The target is a response regulatory domain-containing protein from unclassified Acidobacteriota.

Target sequence: MLVVGSAASFSPAFEELGRYGYRFEEVADTQAARTYLLRHPADAVLLCLPTARAEAQGAFAWLRDVKEELPVVVISGEADMQPYLAAMECGAFDYFTSLTPVAEMERVLANAVRWRRQKVA

Starting antibody Fv (heavy chain H: and light chain L:, each numbered sequentially): VH: EVQLVESGGGLVQPGGSLRLSCAASGFTLSSYTIHWVRQAPGKGLEWVASILVYVDYPSYADSVKGRFTISADTSKNTAYLQMNSLRAEDTAVYYCARDEYQVTSTSFLGRNEGFGYWGQGTLVTVSS VL: DIQMTQSPSSLSASVGDRVTITCRASQSVNYRLAWYQQKPGKAPKLLIYSAFDLQSGVPSRFSGSRSGTDFTLTISSLQPEDFATYYCQQLRFGPFTFGQGTKVEIK

The two are predicted to dock like this:
């Protein structure tokens, strides 16, 4: 999993998700994410919403540009309807917050991995 | 036991109004999203409206926007569909259904999983 | 709005046959797809959610799969109780549209 942006509020959750076998590589921003993805495959991206409005607009612009085959899960330290709606309209695969139960986070990540691999039954 | 019971259907003239009720039992309405789905006689299913009850957030199909209003009264554990300016093409059996995604104060954003429980349906006939 | 196109509109099959029903989305709905069974005079019954996951109490002969924006419901060995109409539904973006339905008749 590639984590884009500041995810400090998710550190306890990421530690618990490591026990499910998930690994997280962090990059500072969407430009670093573009560079990382040129050389490294990822099963999914966790895009941290910036609190500053200008940075949030850049994150949404990046989200619109990402190929649909790469699932982008948007994550936020706050549970607000408007950022959720904006992220989903820009093509986010899914969304969770730092308050989301870890079992639900794991279900979201498992769905993203399954989708990325696109296996036929 | 989870149950949904629709009521309030009937015969109404074009341009008229009707309010459907969806009485829920066996679960707390504010823990789920409630949907209305209709089926015209001999036709397929059509999603009409939904409400994320916890935050009172409604959504509508384009065919009913501005004419229908979905609401919930958590004190009565009941959802409603207010239908105004009814047309002949609104003639259908109306079902209410529960989205299986469980909503909490920490997990109320924004997934829909599938409609696991349905009411029996109530018939609305719009005819001159 | 996302259009969901089912094929075929109807089919006839014998008990024991493998049956497939396809649902094509007009744009990506990711895993946010459900399948329903409806018998005459009854409300729909959820079979598959999240494109792939079997609802509790549904027989294991039912399965869901995907190739791109094409989703498939498979009945591995058709039973007499499987006579019904089947609907897909996308649940990614409102309005949460259904396919037009596929009627399965047992010969």
């Amino acid at each position: 999993m590639l984590v884009v942006g500041s995810a400090a509020s998710f550190s306890p959750a990421f530690e618990e998700l490591g026990r499910y076998g998930y690994r997280f590589e962090e990059v500072a921003d969407t430009q670093a994410a573009r560079t990382y993805l040129l050389r490294h495959p990822a099963d999914a991206v966790l895009l941290c919403l910036p609190t500053a409005r200008a940075e949030a607009q850049g994150a949404f612009a990046w989200l619109r540009d990402v190929k649909e085959e790469l699932p982008v899960v948007v994550i936020s330290g706050e549970a607000d309807m408007q950022p959720y709606l904006a992220a989903m309209e820009c093509g986010a695969f899914d969304y969770f917050t730092s308050l989301t139960p870890v079992a639900e986070m794991e279900r979201v990540l498992a769905n993203a991995v399954r989708w990325r691999r696109q296996k036929v039954a | 036991e989870v149950q949904l019971v629709e009521s309030g259907g009937g015969l109404v003239q074009p341009g008229g109004s009707l309010r459907l009720s969806c009485a829920a039992s066996g679960f707390t309405l504010s823990s789920y999203t409630i949907h209305w789905v209709r089926q015209a006689p001999g036709k397929g299913l059509e999603w009409v409206a939904s409400i994320l009850v916890y935050v009172d957030y409604p959504s509508y199909a384009d065919s009913v926007k501005g004419r229908f209003t979905i609401s919930a009264d958590t004190s009565k554990n009941t959802a409603y569909l207010q239908m105004n300016s009814l047309r002949a093409e609104d003639t259908a059996v109306y079902y209410c259904a529960r989205d299986e995604y469980q909503v909490t104060s920490t997990s109320f954003l924004g997934r829909n999983e599938g409609f696991g429980y349905w009411g029996q349906g109530t018939l609305v006939t719009v005819s001159s | 709005d996302i259009q969901m196109t089912q094929s075929p509109s109807s089919l006839s099959a014998s008990v024991g046959d493998r049956v497939t029903i396809t649902c094509r989305a007009s744009q990506s709905v990711n895993y946010r797809l459900a399948w329903y069974q409806q018998k005459p005079g009854k409300a729909p019954k959820l079979l598959i959610y999240s494109a792939f996951d079997l609802q509790s109490g549904v027989p294991s002969r039912f399965s869901g799969s995907r190739s791109g924006t094409d989703f498939t419901l498979t009945i591995s060995s058709l039973q007499p109780e499987d006579f019904a109409t089947y609907y897909c539904q996308q649940l990614r973006f409102g309005p949460f549209t259904f396919g037009q339905g596929t009627k399965v008749e047992i010969k």

All structures and mutational effects described here are computed predictions, not measurements.

## Mutant 1

The mutations are H:phenylalanine 108 to proline and L:asparagine 30 to phenylalanine. In the starting design, the first template, H:Phe108 rests on target Ala79, while L:Asn30 contacts target Phe93 and Trp115 and hydrogen bonds to the Phe93 backbone. Following these mutations, the complex shows essentially unchanged predicted binding, and the template stays. H:Pro108 makes no stable contact, and L:Phe30 trades the hydrogen bond for packing on target Ala92. Gains and losses may cancel.

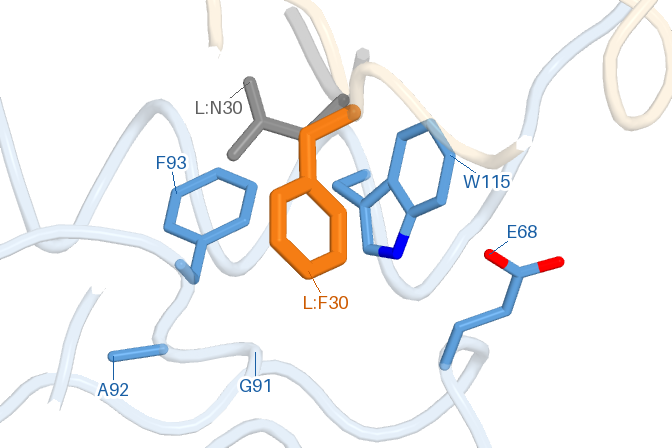
L:asparagine 30 to phenylalanine near target Ala92, Phe93 and Trp115, with the old side chain gray, the new one orange and the target blue. The close-ups each come from a single predicted structure, whose polar contacts are dashed; a bond that most other predictions lack is treated as absent in the text.

## Mutant 2

This mutant combines H:serine 107 to threonine, H:leucine 109 to phenylalanine and L:tyrosine 31 to arginine. H:Ser107 hydrogen bonds to target Glu104, and H:Leu109 lies against target Ala79, Asp80, Met81, Tyr84 and Tyr95. L:Tyr31 contacts target Phe93 and Asn111 and hydrogen bonds to Asp94. When these mutations are applied, binding should weaken sharply, so none is kept. No reliable complex emerges, leaving the cause unresolved.

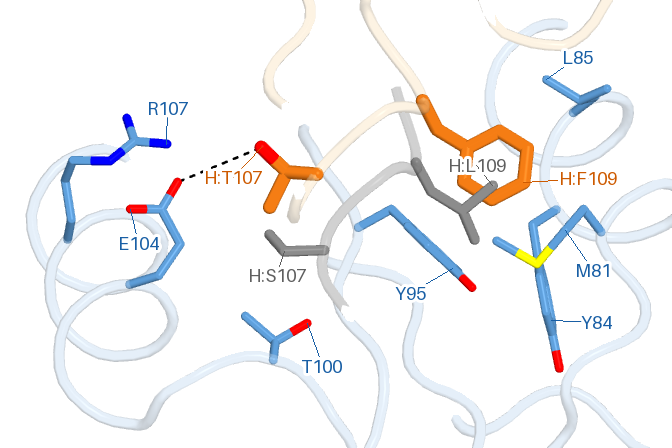
H:leucine 109 to phenylalanine and H:serine 107 to threonine near target Tyr84, Tyr95 and Glu104.

## Mutant 3

L:serine 50 and L:phenylalanine 52 both change to tyrosine. In CDR-L2, L:Ser50 grazes target Arg114 and L:Phe52 packs against it. This binder is predicted to bind far more loosely than the template and is dropped. Its placement is uncertain, but added bulk beside the target helix may cause crowding.

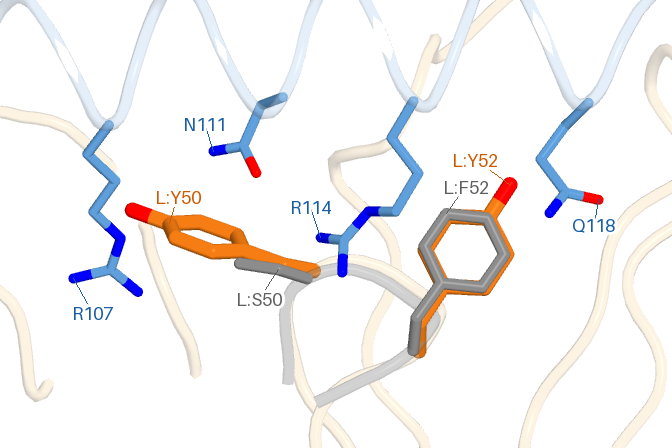
L:phenylalanine 52 and L:serine 50 to tyrosine near target Asn111, Arg114 and Gln118.

## Mutant 4

The mutations are H:leucine 109 to glycine, H:glycine 110 to alanine and L:aspartate 53 to asparagine. H:Leu109 covers the target patch around Tyr84, the H:Gly110 backbone hydrogen bonds to Tyr84, and L:Asp53 forms a salt bridge with target Arg114. In this variant, the modelled interaction is weakened, and the template stays. H:Gly109 only brushes Tyr84, while H:Ala110 keeps the backbone bond and packs on Met81 and Tyr84. L:Asn53 holds Arg114 through a hydrogen bond alone. The lost charge pair, perhaps together with reduced packing, may account for the decline.

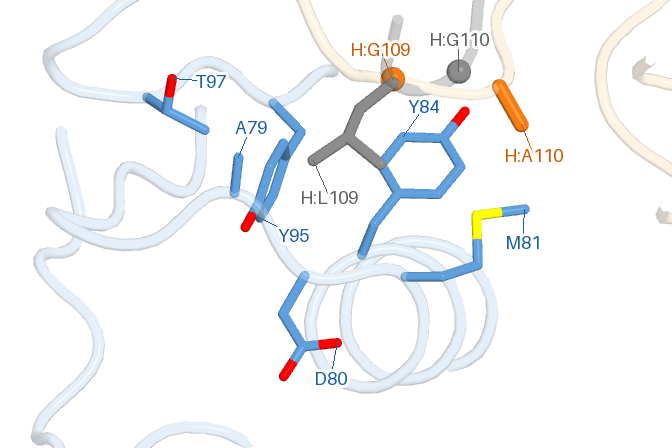
H:leucine 109 to glycine and H:glycine 110 to alanine near target Met81, Tyr84 and Tyr95.

## Mutant 5

H:tyrosine 101 to phenylalanine accompanies L:serine 50 to arginine and L:phenylalanine 52 to arginine. H:Tyr101 packs against and hydrogen bonds to target Glu104, and both light-chain residues face target Arg114. The combination probably impairs binding severely and is not retained. No dependable pose is obtained. Repulsion between the new arginines and the basic target helix is plausible, as is a cost from removing the tyrosine hydroxyl.

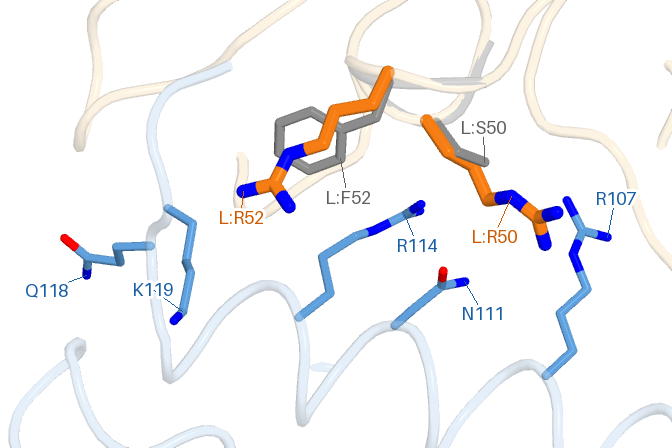
L:phenylalanine 52 and L:serine 50 to arginine, overlaid on the template's pose near target Arg107, Arg114 and Lys119.

## Mutant 6

This mutant carries H:serine 107 to glycine, H:leucine 109 to valine and L:tyrosine 31 to isoleucine. The original residues respectively bond to target Glu104, cover the Tyr84 patch and bond to Asp94. The predicted classification is affinity-neutral, and the template stays. The binder shifts: H:Gly107 skims target Ala79 and Thr97, H:Val109 has no persistent contact, and L:Ile31 retains only the packing on Phe93 and Asn111. New contacts, from H:Val103 to target Met81 and from L:Arg32 to the target Phe93 backbone, may compensate.

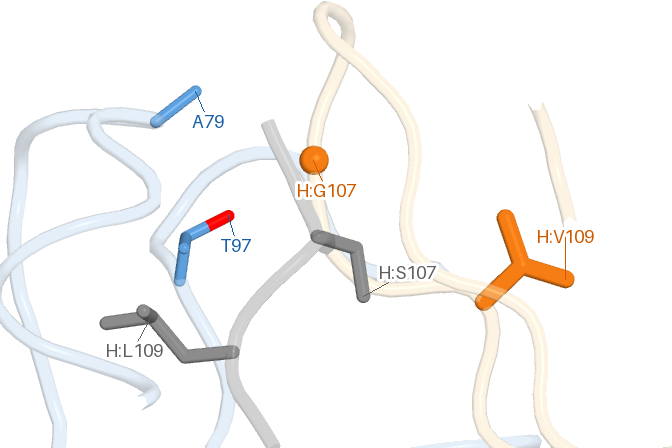
H:leucine 109 to valine and H:serine 107 to glycine near target Ala79 and Thr97, with the template overlaid on the new pose.

## Mutant 7

The mutations are L:serine 50 to threonine, L:phenylalanine 52 to leucine and L:phenylalanine 93 to tyrosine. The first two positions border target Arg114, and L:Phe93 in CDR-L3 rests on target Met88. Following these mutations, the complex shows greatly impaired predicted binding, and they are discarded. The binder cannot be placed with confidence. Together with mutants 3 and 5, this suggests that the CDR-L2 pair tolerates little change.

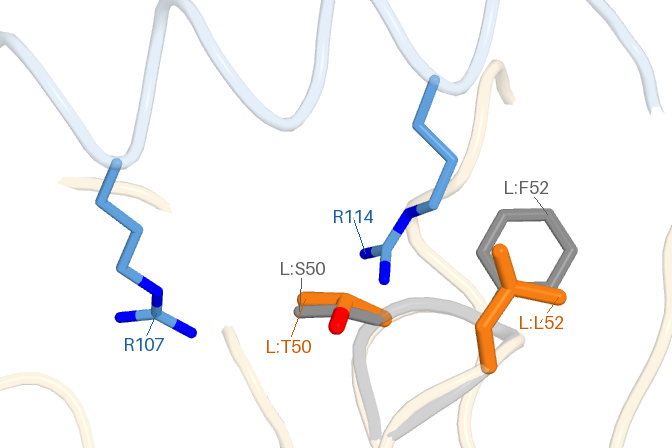
L:phenylalanine 52 to leucine and L:serine 50 to threonine, overlaid on the template's pose near target Arg107 and Arg114.

## Mutant 8

This mutant combines H:tyrosine 57 to glutamate, H:serine 107 to isoleucine and L:aspartate 53 to glutamine. H:Tyr57 lies on target Met81 and Leu85, H:Ser107 bonds to target Glu104, and L:Asp53 pairs with target Arg114. When these mutations are applied, binding should weaken greatly, so the template stays. No trustworthy structure results. A charge on a hydrophobic patch, a lost salt bridge or a branched side chain at H:107, as in mutant 2, could each contribute.

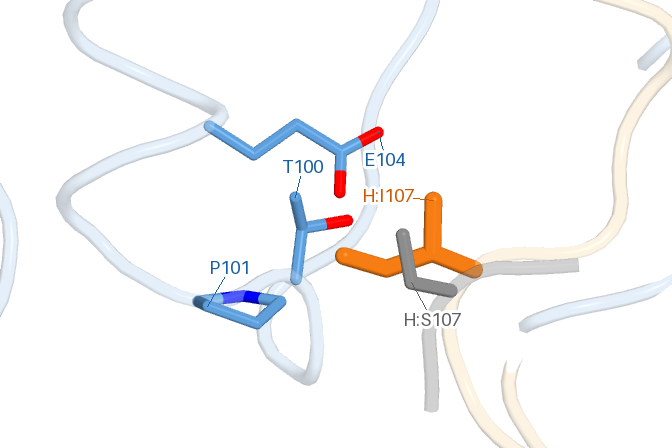
H:serine 107 to isoleucine, overlaid on the template's pose near target Thr100, Pro101 and Glu104.

## Mutant 9

The mutations are H:phenylalanine 108 to leucine and L:arginine 92 to serine. H:Phe108 touches target Ala79, while L:Arg92 forms a salt bridge with target Glu68 and bonds to the Gly91 and Ala92 backbone. This binder is expected to bind much like the template, which remains in place. H:Leu108 reaches target Tyr84 and Tyr95, whereas L:Ser92 only grazes Met88. The new packing may offset the lost polar contacts.

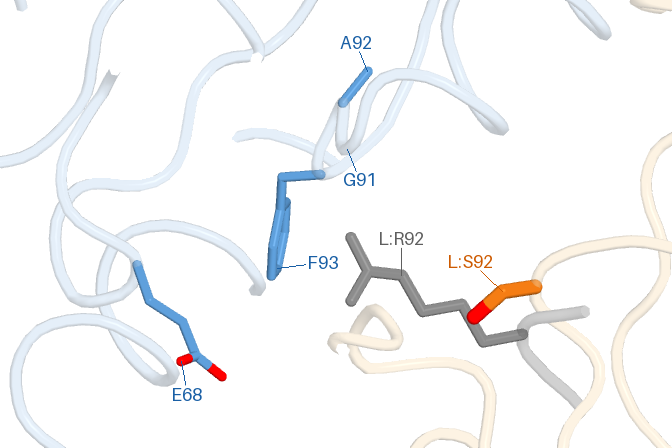
L:arginine 92 to serine near target Glu68, Gly91 and Ala92.

## Mutant 10

H:phenylalanine 108 to isoleucine accompanies H:asparagine 112 to tyrosine. H:Phe108 contacts target Ala79, and H:Asn112 has no consistent partner on the target. In this variant, the predicted interaction is strengthened, and it becomes the template. H:Ile108 packs on target Tyr84 and Tyr95, as leucine does in mutant 9, but here L:Arg92 is retained. H:Tyr112 makes no lasting target contact. Hydrophobic packing on the tyrosines may help, although an indirect effect of H:Tyr112 on the loop is also possible.

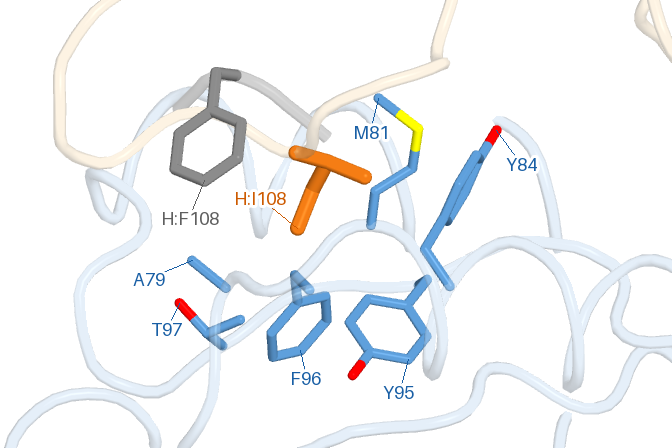
H:phenylalanine 108 to isoleucine near target Ala79, Tyr84 and Tyr95.

## Mutant 11

The mutations are H:arginine 111 to glutamine and L:aspartate 53 to glutamine. H:Arg111 lies against target Tyr84 and forms a salt bridge with Asp94, while L:Asp53 forms one with target Arg114. The pair probably impairs binding drastically and is not kept. The binding mode is unresolved, but neutralizing two salt bridges at once is a likely cause.

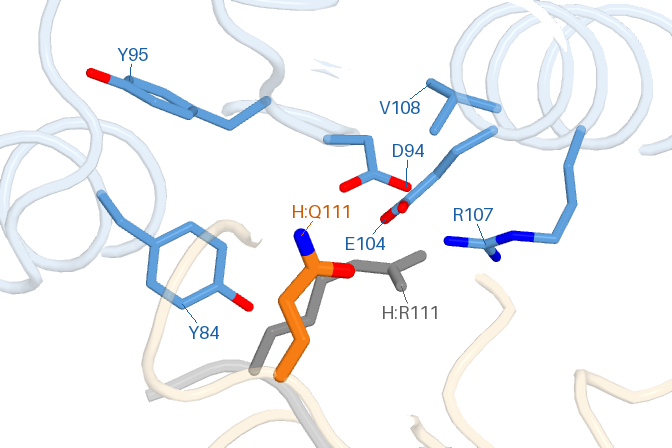
H:arginine 111 to glutamine near target Tyr84, Asp94 and Glu104.

## Mutant 12

This mutant carries H:glycine 110 to leucine, L:asparagine 30 to serine and L:phenylalanine 52 to glycine. H:Gly110 sits lightly against target Met81 and Tyr84, and L:Asn30 contacts target Trp115 and Phe93, bonding to the latter's backbone. L:Phe52 spans target Arg114, Trp115 and Gln118. The predicted classification is strongly affinity-reducing, and the template stays. No convincing complex forms in the model. Crowding at H:110 or loss of the L:Phe52 ring may be responsible.

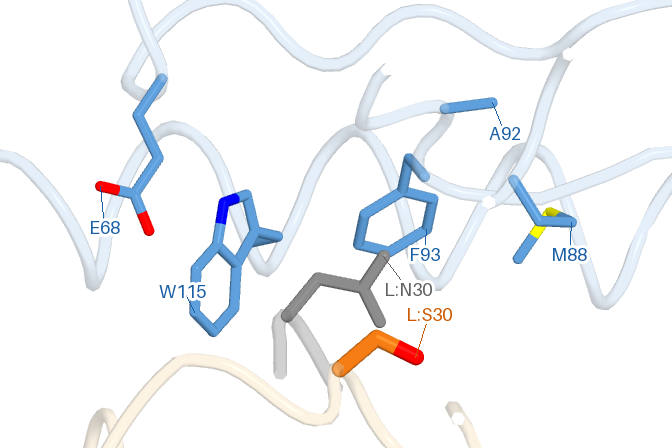
L:asparagine 30 to serine near target Ala92, Phe93 and Trp115.

## Mutant 13

The mutations are H:isoleucine 108 to tryptophan, L:asparagine 30 to tyrosine and L:phenylalanine 93 to leucine. H:Ile108 contacts target Tyr84 and Tyr95, L:Asn30 target Phe93 and Trp115, and L:Phe93 target Met88 and Glu89. Following these mutations, the complex shows improved predicted binding and becomes the template. H:Trp108 rests on target Ala79 and Met81, H:Leu109 takes over the two tyrosines, and H:Gly110 regains its backbone bond to Tyr84. L:Tyr30 keeps the packing, adds target Glu68 and hydrogen bonds to the Gly91 backbone. L:Leu93 keeps the same partners. Broader surface coverage may explain the gain, though no mutation is tested alone.

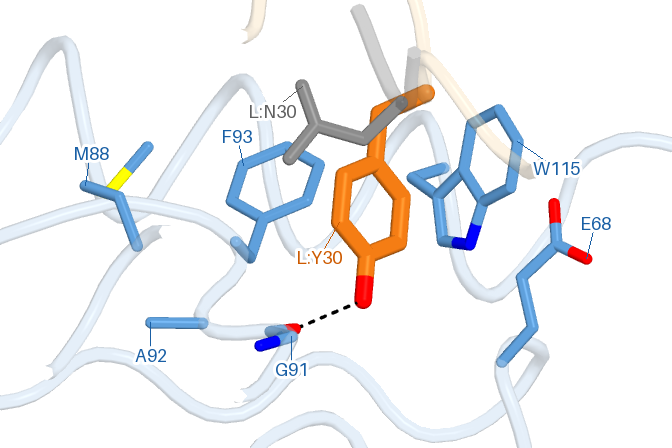
L:asparagine 30 to tyrosine near target Glu68, Gly91, Phe93 and Trp115.

## Mutant 14

This mutant combines H:leucine 52 to isoleucine, H:leucine 109 to phenylalanine and L:tyrosine 30 to phenylalanine. H:Leu52 brushes target Met81, H:Leu109 contacts target Tyr84 and Tyr95, and L:Tyr30 lies on target Glu68, Phe93 and Trp115 while bonding to Gly91. When these mutations are applied, binding should persist about unchanged, so the template stays. H:Ile52 remains peripheral, H:Phe109 adds target Ala79, Asp80 and Thr97, and L:Phe30 loses the hydrogen bond but keeps its packing. These effects may balance. Phenylalanine at H:109 is tolerated here, which points toward the other mutations in mutant 2.

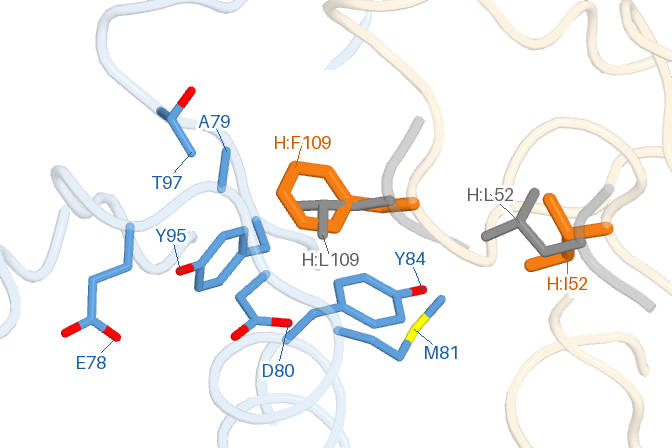
H:leucine 109 to phenylalanine and H:leucine 52 to isoleucine near target Met81, Tyr84 and Tyr95.

## Final design and target preferences

The best design is mutant 13, carrying H:Trp108, H:Tyr112, L:Tyr30 and L:Leu93. It is predicted to bind far better than the starting design, with moderate confidence in the interface.

Final sequence: VH: EVQLVESGGGLVQPGGSLRLSCAASGFTLSSYTIHWVRQAPGKGLEWVASILVYVDYPSYADSVKGRFTISADTSKNTAYLQMNSLRAEDTAVYYCARDEYQVTSTSWLGRYEGFGYWGQGTLVTVSS VL: DIQMTQSPSSLSASVGDRVTITCRASQSVYYRLAWYQQKPGKAPKLLIYSAFDLQSGVPSRFSGSRSGTDFTLTISSLQPEDFATYYCQQLRLGPFTFGQGTKVEIK

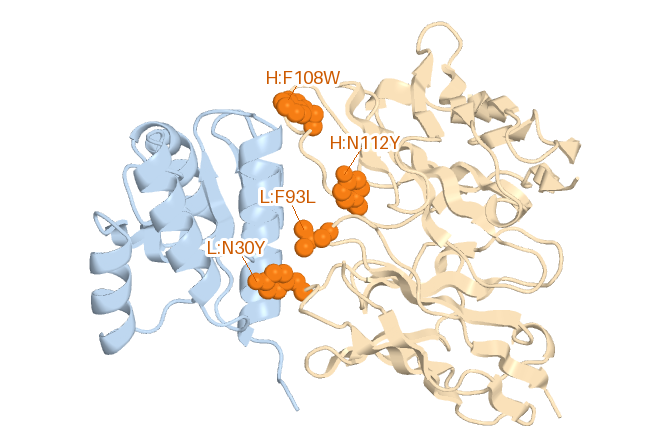
The final complex, with the target pale blue, the binder pale orange and side chains that differ from the start as orange spheres.

The predictions favor hydrophobic coverage of target Ala79, Met81, Tyr84, Leu85 and Tyr95, supplied by H:Tyr57, a large nonpolar residue at H:108 and leucine or phenylalanine at H:109. An aromatic ring at L:30 suits target Phe93 and Trp115, and leucine or phenylalanine at L:93 suits Met88.

They also favor complementary polar groups: H:Arg111 and L:Arg32 at target Asp94, H:Arg111 and H:Tyr101 at Glu104, H:Glu113 at Arg107, and L:Asp53 at Arg114.

Every mutant that replaces L:Ser50, L:Phe52, L:Asp53 or H:Arg111 loses predicted binding, as do those with a branched residue at H:107, arginine at L:31 or a side chain at H:110. These changes are best avoided, although each occurs only alongside other mutations.